Minibinder variants against a calcium-binding protein from Chroococcales

The target is a calcium-binding protein from Chroococcales, or possibly one domain of it.

Target sequence: MALIEGTAGNDSRFGTNGNDTIRGFGGDDFLNGLGGSDQIFGGSGNDVLFGFGASDILNGGSGNDHVEGGLGFDVLTGGTGADRFVFRNGFDGSTDIITDFVVADDTLVFEDFGVGNGTLNVDAFRIGSAAGDSTDRFIYNSSTGDLFFDADGIGGIGQVHIATLSANLAMTNNDISLIA

Starting binder sequence: KYKKKEMSEDEQEEYMKKEFPEFMKKLKKYGDEKKDKIVDEFEKRADEFGEEYGNEYGFADEMKAMYRVYRQ

Modelled complex:
Amino acid sequence: MALIEGTAGNDSRFGTNGNDTIRGFGGDDFLNGLGGSDQIFGGSGNDVLFGFGASDILNGGSGNDHVEGGLGFDVLTGGTGADRFVFRNGFDGSTDIITDFVVADDTLVFEDFGVGNGTLNVDAFRIGSAAGDSTDRFIYNSSTGDLFFDADGIGGIGQVHIATLSANLAMTNNDISLIA
Amino acid sequence: KYKKKEMSEDEQEEYMKKEFPEFMKKLKKYGDEKKDKIVDEFEKRADEFGEEYGNEYGFADEMKAMYRVYRQ
């Protein structure tokens, strides 16, 4: 268990494979917890936070941050500014919690999910508990805050619980961005 | 050929702490006009590394995710 601190300038910091605490402070930082259950604080500036492995707690702070929990069950806070919560297609079965998603400012980013590139097509987004047709790919349940990915919509592939956000967000397809 | 061995967490840490500073050093030295080329170079290095260690679902992809943050 280590305490790892940056400076007021732009820093790059890596944890250890133990449970670490990492603080970027000011500047545009890159912070990666590595293995173990970590707590990562970006601070001010436009930061890049990677939890990497295991279950982590990430807080972007102020500024426009890239927040990527990685594997495990992560608790993600963007803070103020326009933040990106980034998910890559993987197989660990975990679900992250996003504590403070702001529809007007923040974006959910899904990389390598086989859905396309750019802003999610309106036909691929549904508010409900499950896909309603074969084109739905992301489903937000407004009553629970749960966000699901469904690879084929109403097809034979079951949906995956990717994240839980706040309930009653005015989510639309414009809040989801894809990277192919 | 079957993967040679699984990479330990310590080996992952060592690789990352060696490679990422070199990536950032090149980004700083060559500026914005060459960012995509530098990202491509380091993604290729990560892929080659992953193939050697059979990292089909893990570490090589994590390295590439970190580099791609800097793509234009």
């Amino acid at each position: 268990m280590a305490l790892i601190e940056g400076t007021a300038g732009n820093d790059s910091r890596f944890g250890t494979n133990g449970n670490d605490t990492i603080r970027g402070f000011g500047g545009d930082d890159f912070l990666n917890g590595l293995g173990g259950s970590d707590q990562i604080f970006g601070g001010s500036g436009n930061d890049v936070l990677f939890g990497f492995g295991a279950s982590d707690i990430l807080n972007g702070g102020s500024g426009n941050d890239h927040v990527e929990g990685g594997l495990g069950f992560d608790v993600l806070t963007g803070g103020t500014g326009a933040d990106r919560f980034v998910f890559r297609n993987g197989f660990d079965g975990s679900t992250d919690i996003i504590t403070d998603f702001v529809v007007a400012d923040d974006t959910l980013v899904f990389e390598d999910f086989g859905v396309g590139n750019g802003t999610l097509n309106v036909d691929a987004f549904r508010i409900g508990s499950a896909a309603g047709d074969s084109t739905d790919r992301f489903i937000y349940n407004s009553s629970t805050g749960d966000l699901f990915f469904d690879a084929d919509g109403i097809g034979g592939i079951g949906q995956v619980h990717i994240a839980t956000l706040s309930a009653n967000l005015a989510m639309t397809n414009n809040d989801i961005s894809l990277i192919a | 050929k079957y993967k040679k061995k699984e990479m330990s967490e310590d080996e992952q840490e060592e690789y990352m702490k060696k490679e990422f500073p070199e990536f950032m050093k090149k980004l700083k030295k060559y500026g914005d006009e060459k960012k995509d080329k530098i990202v491509d170079e380091f993604e290729k290095r990560a892929d080659e590394f992953g193939e050697e260690y059979g990292n089909e679902y893990g570490f090589a992809d994590e390295m590439k995710a970190m580099y791609r943050v800097y793509r234009q």

All structures and binding outcomes here come from computation, and none from measurement.

The first variant swaps the binder's Met66, which sits on helix 3 against the target's Phe30 and Phe50. Consider Met66Arg, which is predicted to worsen binding relative to the starting design. The model cannot place this variant reliably, probably because a charged group suits the aromatic patch poorly. The starting design remains the running best.

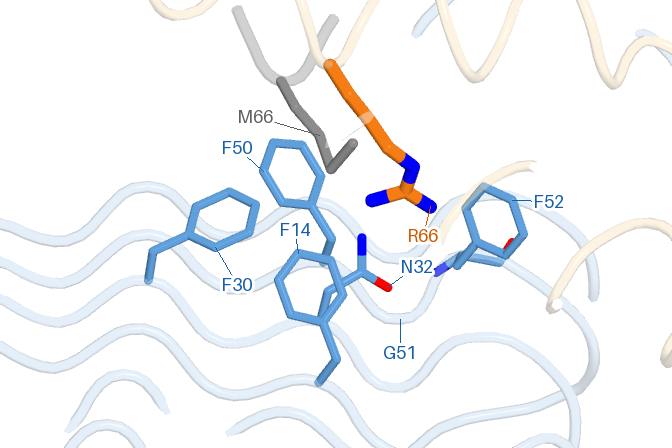
Met66Arg near the target's Phe14, Phe30 and Phe50, with the old side chain gray, the new one orange and target residues blue. The close-ups each come from a single predicted structure, whose polar contacts are dashed; the discussion ignores those that don't recur across predictions.

In Phe20Ile+Ala65Leu, the binder's Phe20 on helix 1 starts against the target's Phe14 and Phe30, and its Ala65 on helix 3 against Phe50 and Arg88. According to the prediction, this variant binds worse than the running best. No dependable pose emerges. Losing the ring or crowding the alanine's spot could each be responsible.

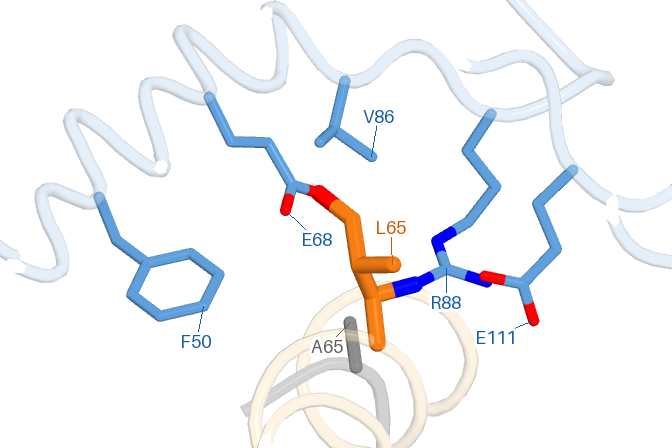
Ala65Leu with the target's Phe50, Glu68, Arg88 and Glu111.

The binder's Glu13, on helix 1, hydrogen-bonds to the target's Asn17 and leans on Leu34. The predicted affinity conferred by Glu13Gln exceeds that of the running best, and the swap is carried forward. Glutamine keeps both contacts, and a neutral amide may suit this acidic target better. Elsewhere, the binder's Glu62 gains a hydrogen bond to Asn32 and contact with Phe50, and its Met66 reaches Phe14. Its Met16 leaves Phe52, and its Lys17 loses a hydrogen bond to the Gly15 backbone.

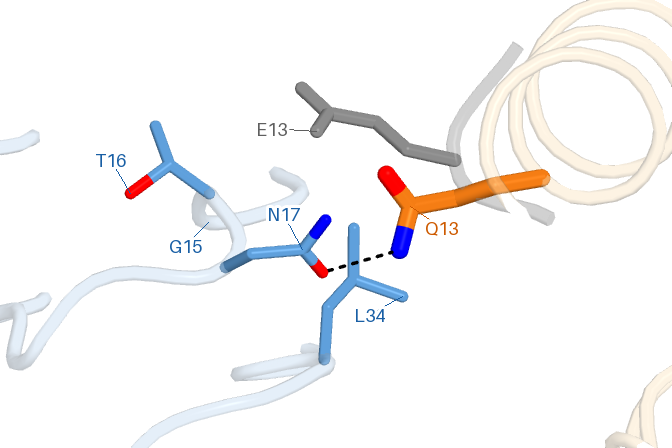
Glu13Gln with the target's Asn17 and Leu34.

Phe20Ile, now alone, replaces the binder ring lying against the target's Phe14 and Phe30. Here the swap sharply lowers predicted binding and leaves the pose uncertain. Isoleucine is hydrophobic too, so the site seems to need the reach or flat face of a ring.

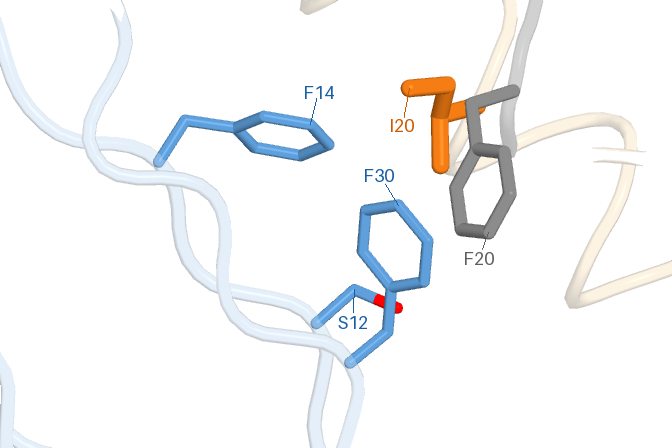
Phe20Ile with the target's Ser12, Phe14 and Phe30.

Phe20Val+Tyr70Leu replaces the same ring along with the binder's Tyr70, on helix 3, which only grazes the target's Phe30 and Val48. The sequence containing this pair is expected to bind far more loosely than the running best. Its placement is unreliable. The result fits a need for the ring at position 20, though the Tyr70 swap may contribute.

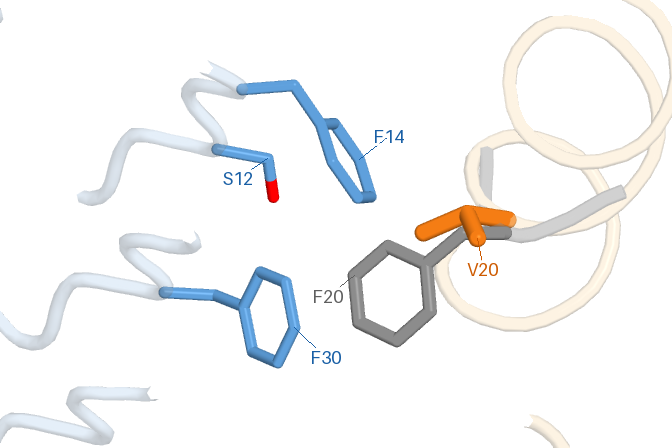
Phe20Val laid onto the earlier design's pose, with the target's Ser12, Phe14 and Phe30.

The binder's Phe59, on helix 3, rests against Phe52 in a target loop. Consider Phe59Tyr, which is predicted to improve binding and joins the running best. Tyrosine keeps the ring contact, while the binder's Asp10 loses its hydrogen bond to the target's Asn17. The added hydroxyl shows no new partner, so the contacts do not explain the gain.

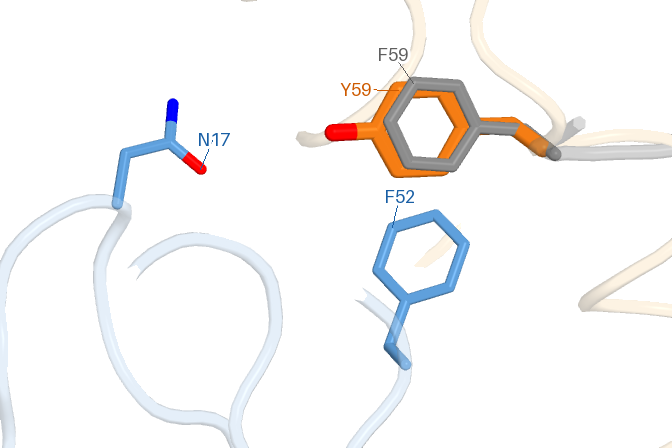
Phe59Tyr with the target's Asn17 and Phe52.

The binder's Glu62, on helix 3, hydrogen-bonds to the target's Asn32, forms a salt bridge with Arg88 and lies against Phe50 and Phe52. According to the prediction, the Glu62Asp variant binds worse than the running best. Aspartate retains only Phe52, and is probably too short for the polar partners despite having the same charge. The binder's Tyr59 and Ala65 also lose Phe52 and Phe50 respectively, while its Met16 regains Phe52.

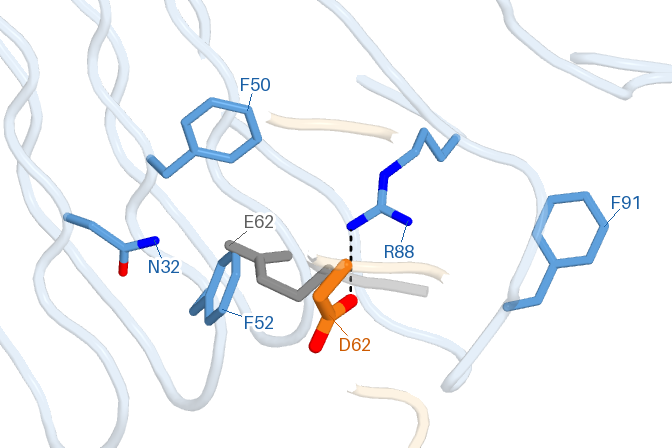
Glu62Asp with the target's Asn32, Phe50, Phe52 and Arg88.

Gly58Asp+Glu62His changes that glutamate together with the binder's Gly58, a loop residue that brushes the target's Phe52. The computed affinity conferred by the pair trails that of the running best by a wide margin. The pose shifts, Asp58 finds no lasting partner, and His62 meets the target's Phe52 and Phe91 without bonding to Asn32 or Arg88. Those lost bonds and an altered loop may both matter.

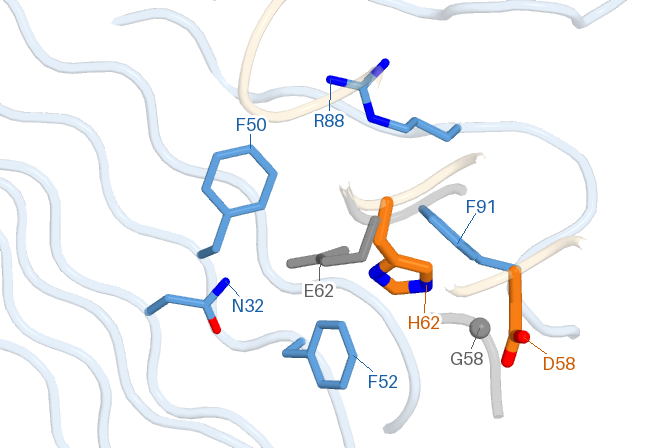
Gly58Asp+Glu62His with the target's Asn32, Phe52, Arg88 and Phe91.

The binder's Met24, on helix 1, makes only glancing contact with the target's Ser12. Here Met24Thr lowers predicted binding. Threonine has no consistent contact with the target, but so small a loss explains little. Its branched side chain may be less favorable in the helix.

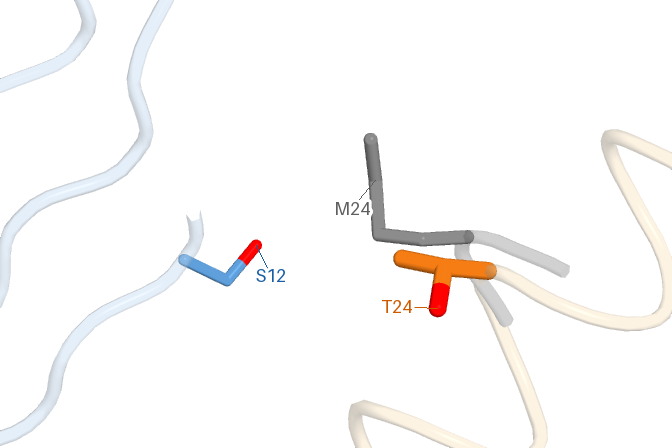
Met24Thr with the target's Ser12.

Phe20Trp+Glu62Ala alters both the binder ring beside the target's Phe14 and Phe30 and the glutamate bonded to Asn32 and Arg88. The sequence containing these swaps is predicted to bind much more loosely than the running best. Trp20 keeps both aromatic neighbors and hydrogen-bonds to Ser12, while Ala62 touches only Phe52 and Phe91. The binder's Asp10 regains Asn17 and its Ala65 loses Phe50. The missing carboxylate is a likely cause, but tryptophan is not tested alone.

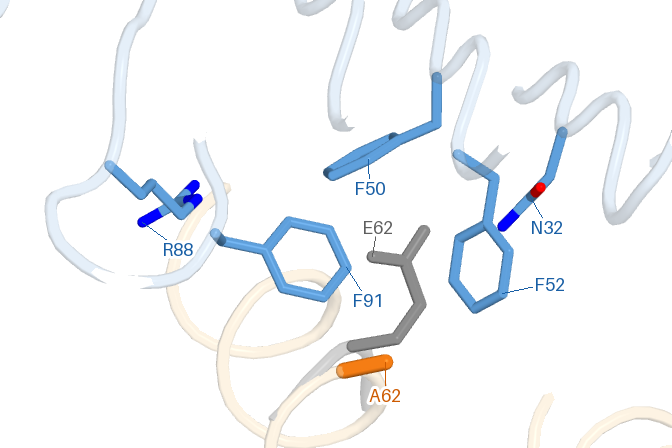
Glu62Ala with the target's Asn32, Phe52, Arg88 and Phe91.

The binder's Asp61, on helix 3, has a backbone hydrogen bond with the target's Arg88. Consider Asp61Gln, which is expected to worsen binding. Glutamine makes no regular contact, and Arg88 bonds to the backbone of the binder's Ala65 instead. The arginine also loses its salt bridge with the binder's Glu62 and ends up near the like charge of Arg68. Asp61 may therefore help hold Arg88 in position.

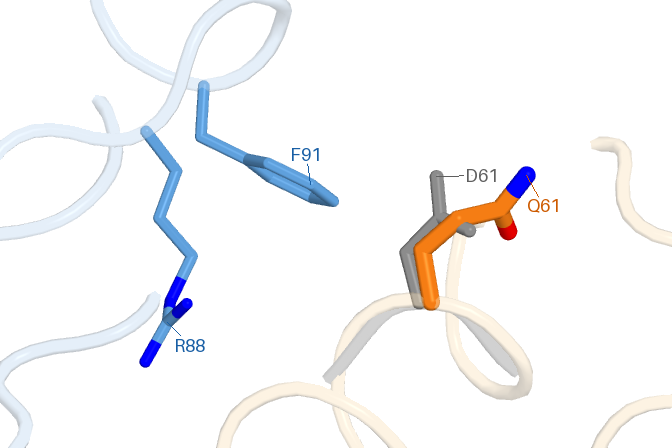
Asp61Gln with the target's Arg88 and Phe91.

Glu62Arg reverses the charge of the binder residue paired with the target's Asn32 and Arg88. According to the prediction, this variant binds far worse than the running best. Arg62 keeps only Phe52, and the binder's Ala65 loses Phe50, although its Met16 picks up Phe52 and its Lys17 picks up Leu34. Repulsion from Arg88 plausibly adds to the cost of the lost bonds.

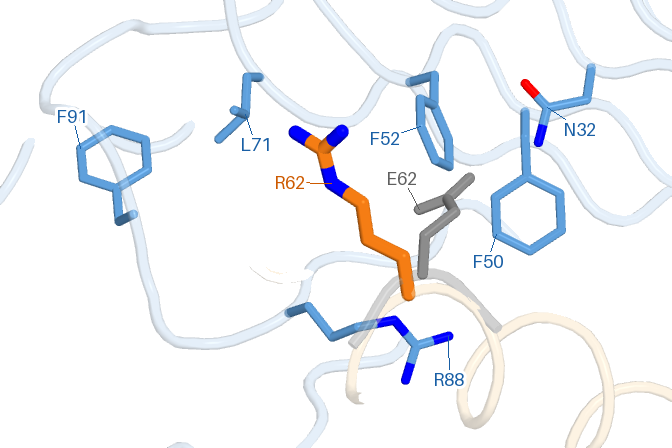
Glu62Arg with the target's Asn32, Phe50, Phe52 and Arg88.

Phe20Ser+Arg68Lys replaces the binder ring on the target's Phe14 and Phe30, along with the helix 3 arginine that forms a salt bridge with the target's Glu111. The modelled affinity conferred by the pair falls far below that of the running best, and no trustworthy pose results. Lysine preserves the charge, so small, polar serine is the likelier culprit, though the two effects cannot be separated.

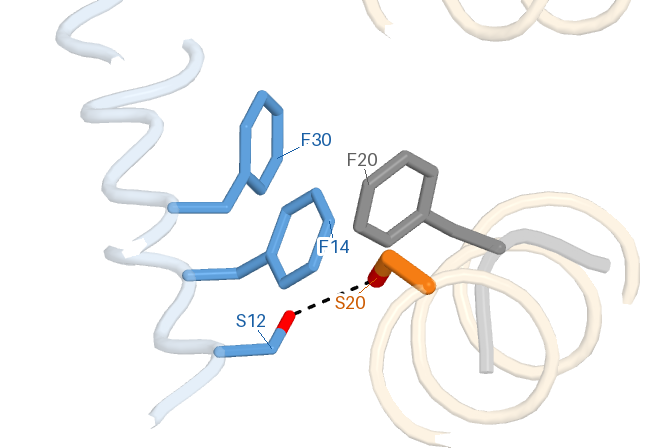
Phe20Ser with the target's Ser12, Phe14 and Phe30.

The binder's Val69, on helix 3, nestles against the target's Val48, Phe50 and His66. Here Val69Ile greatly lowers predicted binding, and the model no longer settles on a placement. Isoleucine adds just one carbon, which suggests there is no spare room against these target strands.

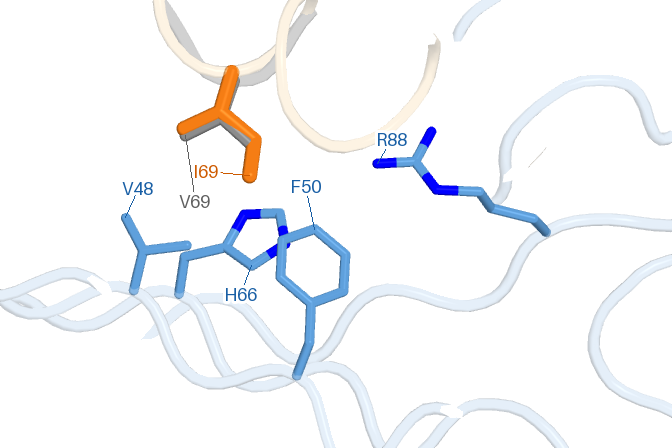
Val69Ile with the target's Val48, Phe50 and His66.

Glu62Ser+Met66Phe changes the binder glutamate that bonds to the target's Asn32 and Arg88, and the methionine now touching Phe14, Phe30 and Phe50. The sequence containing both is predicted to bind far more loosely than the running best. Its pose is doubtful. Serine lacks the glutamate's reach and charge, and a rigid ring may fit less well than flexible methionine, but neither swap is isolated.

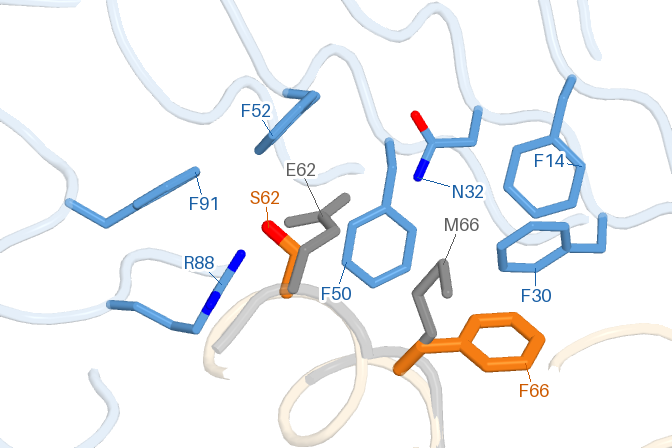
Glu62Ser+Met66Phe laid onto the earlier design's pose, with the target's Phe14, Phe30, Asn32, Phe50 and Arg88.

The binder's Lys1 and Glu33 are loop residues without lasting target contacts, while its Val69 meets the target's Val48, Phe50 and His66. Consider Lys1Glu+Glu33Lys+Val69Ala, which is predicted to improve binding, so all three swaps carry forward. Glu1 and Lys33 still have no partners, and Ala69 keeps Phe50 and His66 but not Val48. The binder's Tyr70 settles against Phe30 and Val48, its Arg68 adds a salt bridge with Asp112, and its Glu62 loses Phe50. A smaller residue at 69 may let the helix sit closer, although the charge swaps could share the credit.

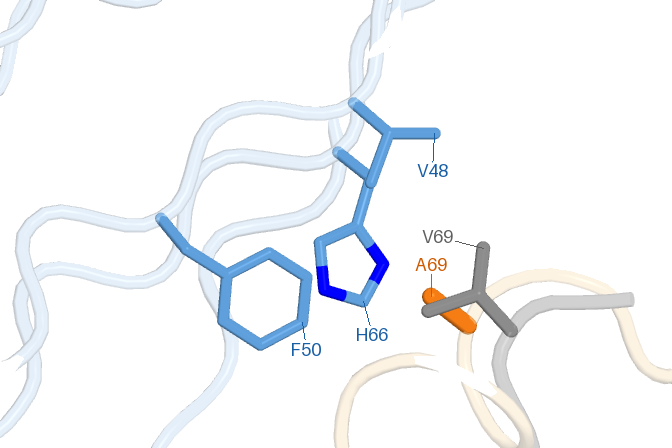
Val69Ala with the target's Val48, Phe50 and His66.

Pro21Ala+Asp36Asn changes binder residues on helices 1 and 2, neither in regular contact with the target. According to the prediction, this variant binds better than the running best and takes its place. The new residues also stay off the interface, so contacts offer no explanation. Removing a proline may steady the helix that carries Phe20, and removing a negative charge may suit the acidic target.

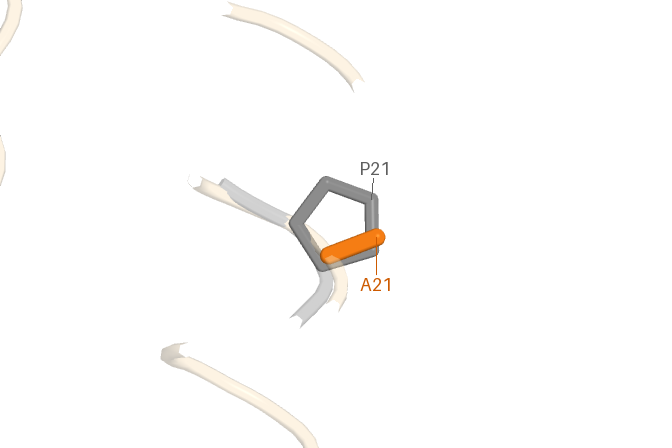
Pro21Ala, with no target residue close enough to be drawn.

Gly58Val replaces the binder's loop glycine that skims the target's Phe52. The predicted affinity conferred by this swap trails that of the running best. Valine gains no lasting contact, and the binder's Glu62 loses its bonds to Asn32 and Arg88. Added contacts of the binder's Met16 with Phe52, Arg68 with Glu111 and Ala69 with Val48 evidently do not compensate. The loop may need glycine's backbone freedom to position helix 3.

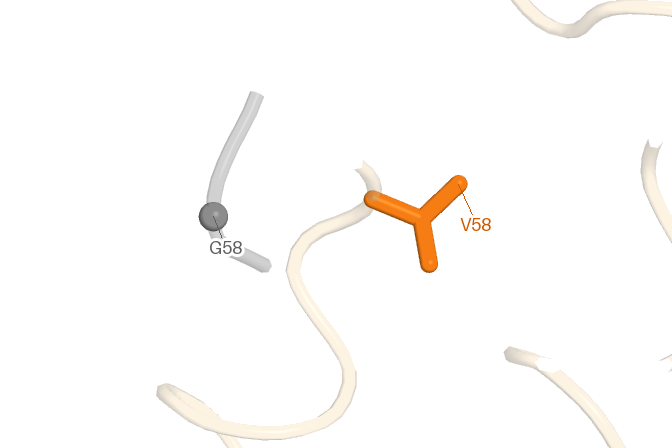
Gly58Val with the old binder laid onto the new pose and no target residue close enough to be drawn.

The best design overall carries Lys1Glu+Glu13Gln+Pro21Ala+Glu33Lys+Asp36Asn+Phe59Tyr+Val69Ala. It is predicted to bind far better than the starting design, with a confidently modelled interface.

Final binder sequence: EYKKKEMSEDEQQEYMKKEFAEFMKKLKKYGDKKKNKIVDEFEKRADEFGEEYGNEYGYADEMKAMYRAYRQ

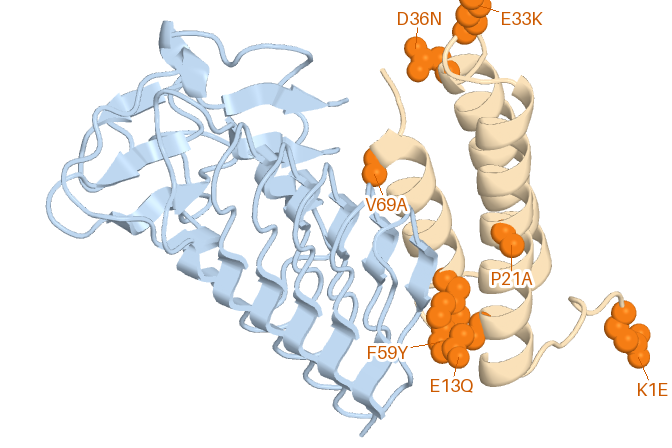
The final complex, with the target pale blue, the binder pale orange and side chains that differ from the start as orange spheres.

The predictions favor a binder that covers the target's Phe14, Phe30 and Phe50 with well-fitted hydrophobic side chains. Binder Phe20 and Met66 do this, supported by Met16, Lys17 and Tyr70, while Tyr59 covers the target's Phe52. Small residues seem to suit binder positions 65 and 69, beside the target's Phe50, and the best design has alanine at both.

Among polar contacts, the predictions favor glutamate at binder position 62, which has the length and charge to reach the target's Asn32 and Arg88, with Asp61 beside it. Binder Gln13 suits the target's Asn17, and binder Arg68 pairs with Glu111 and Asp112. Gly58 and Met24 are worth keeping despite their minimal contact. The predictions argue against smaller, nonaromatic residues at binder position 20, arginine at 66, anything bulkier than valine at 69, and shortening the side chain or reversing the charge at 62.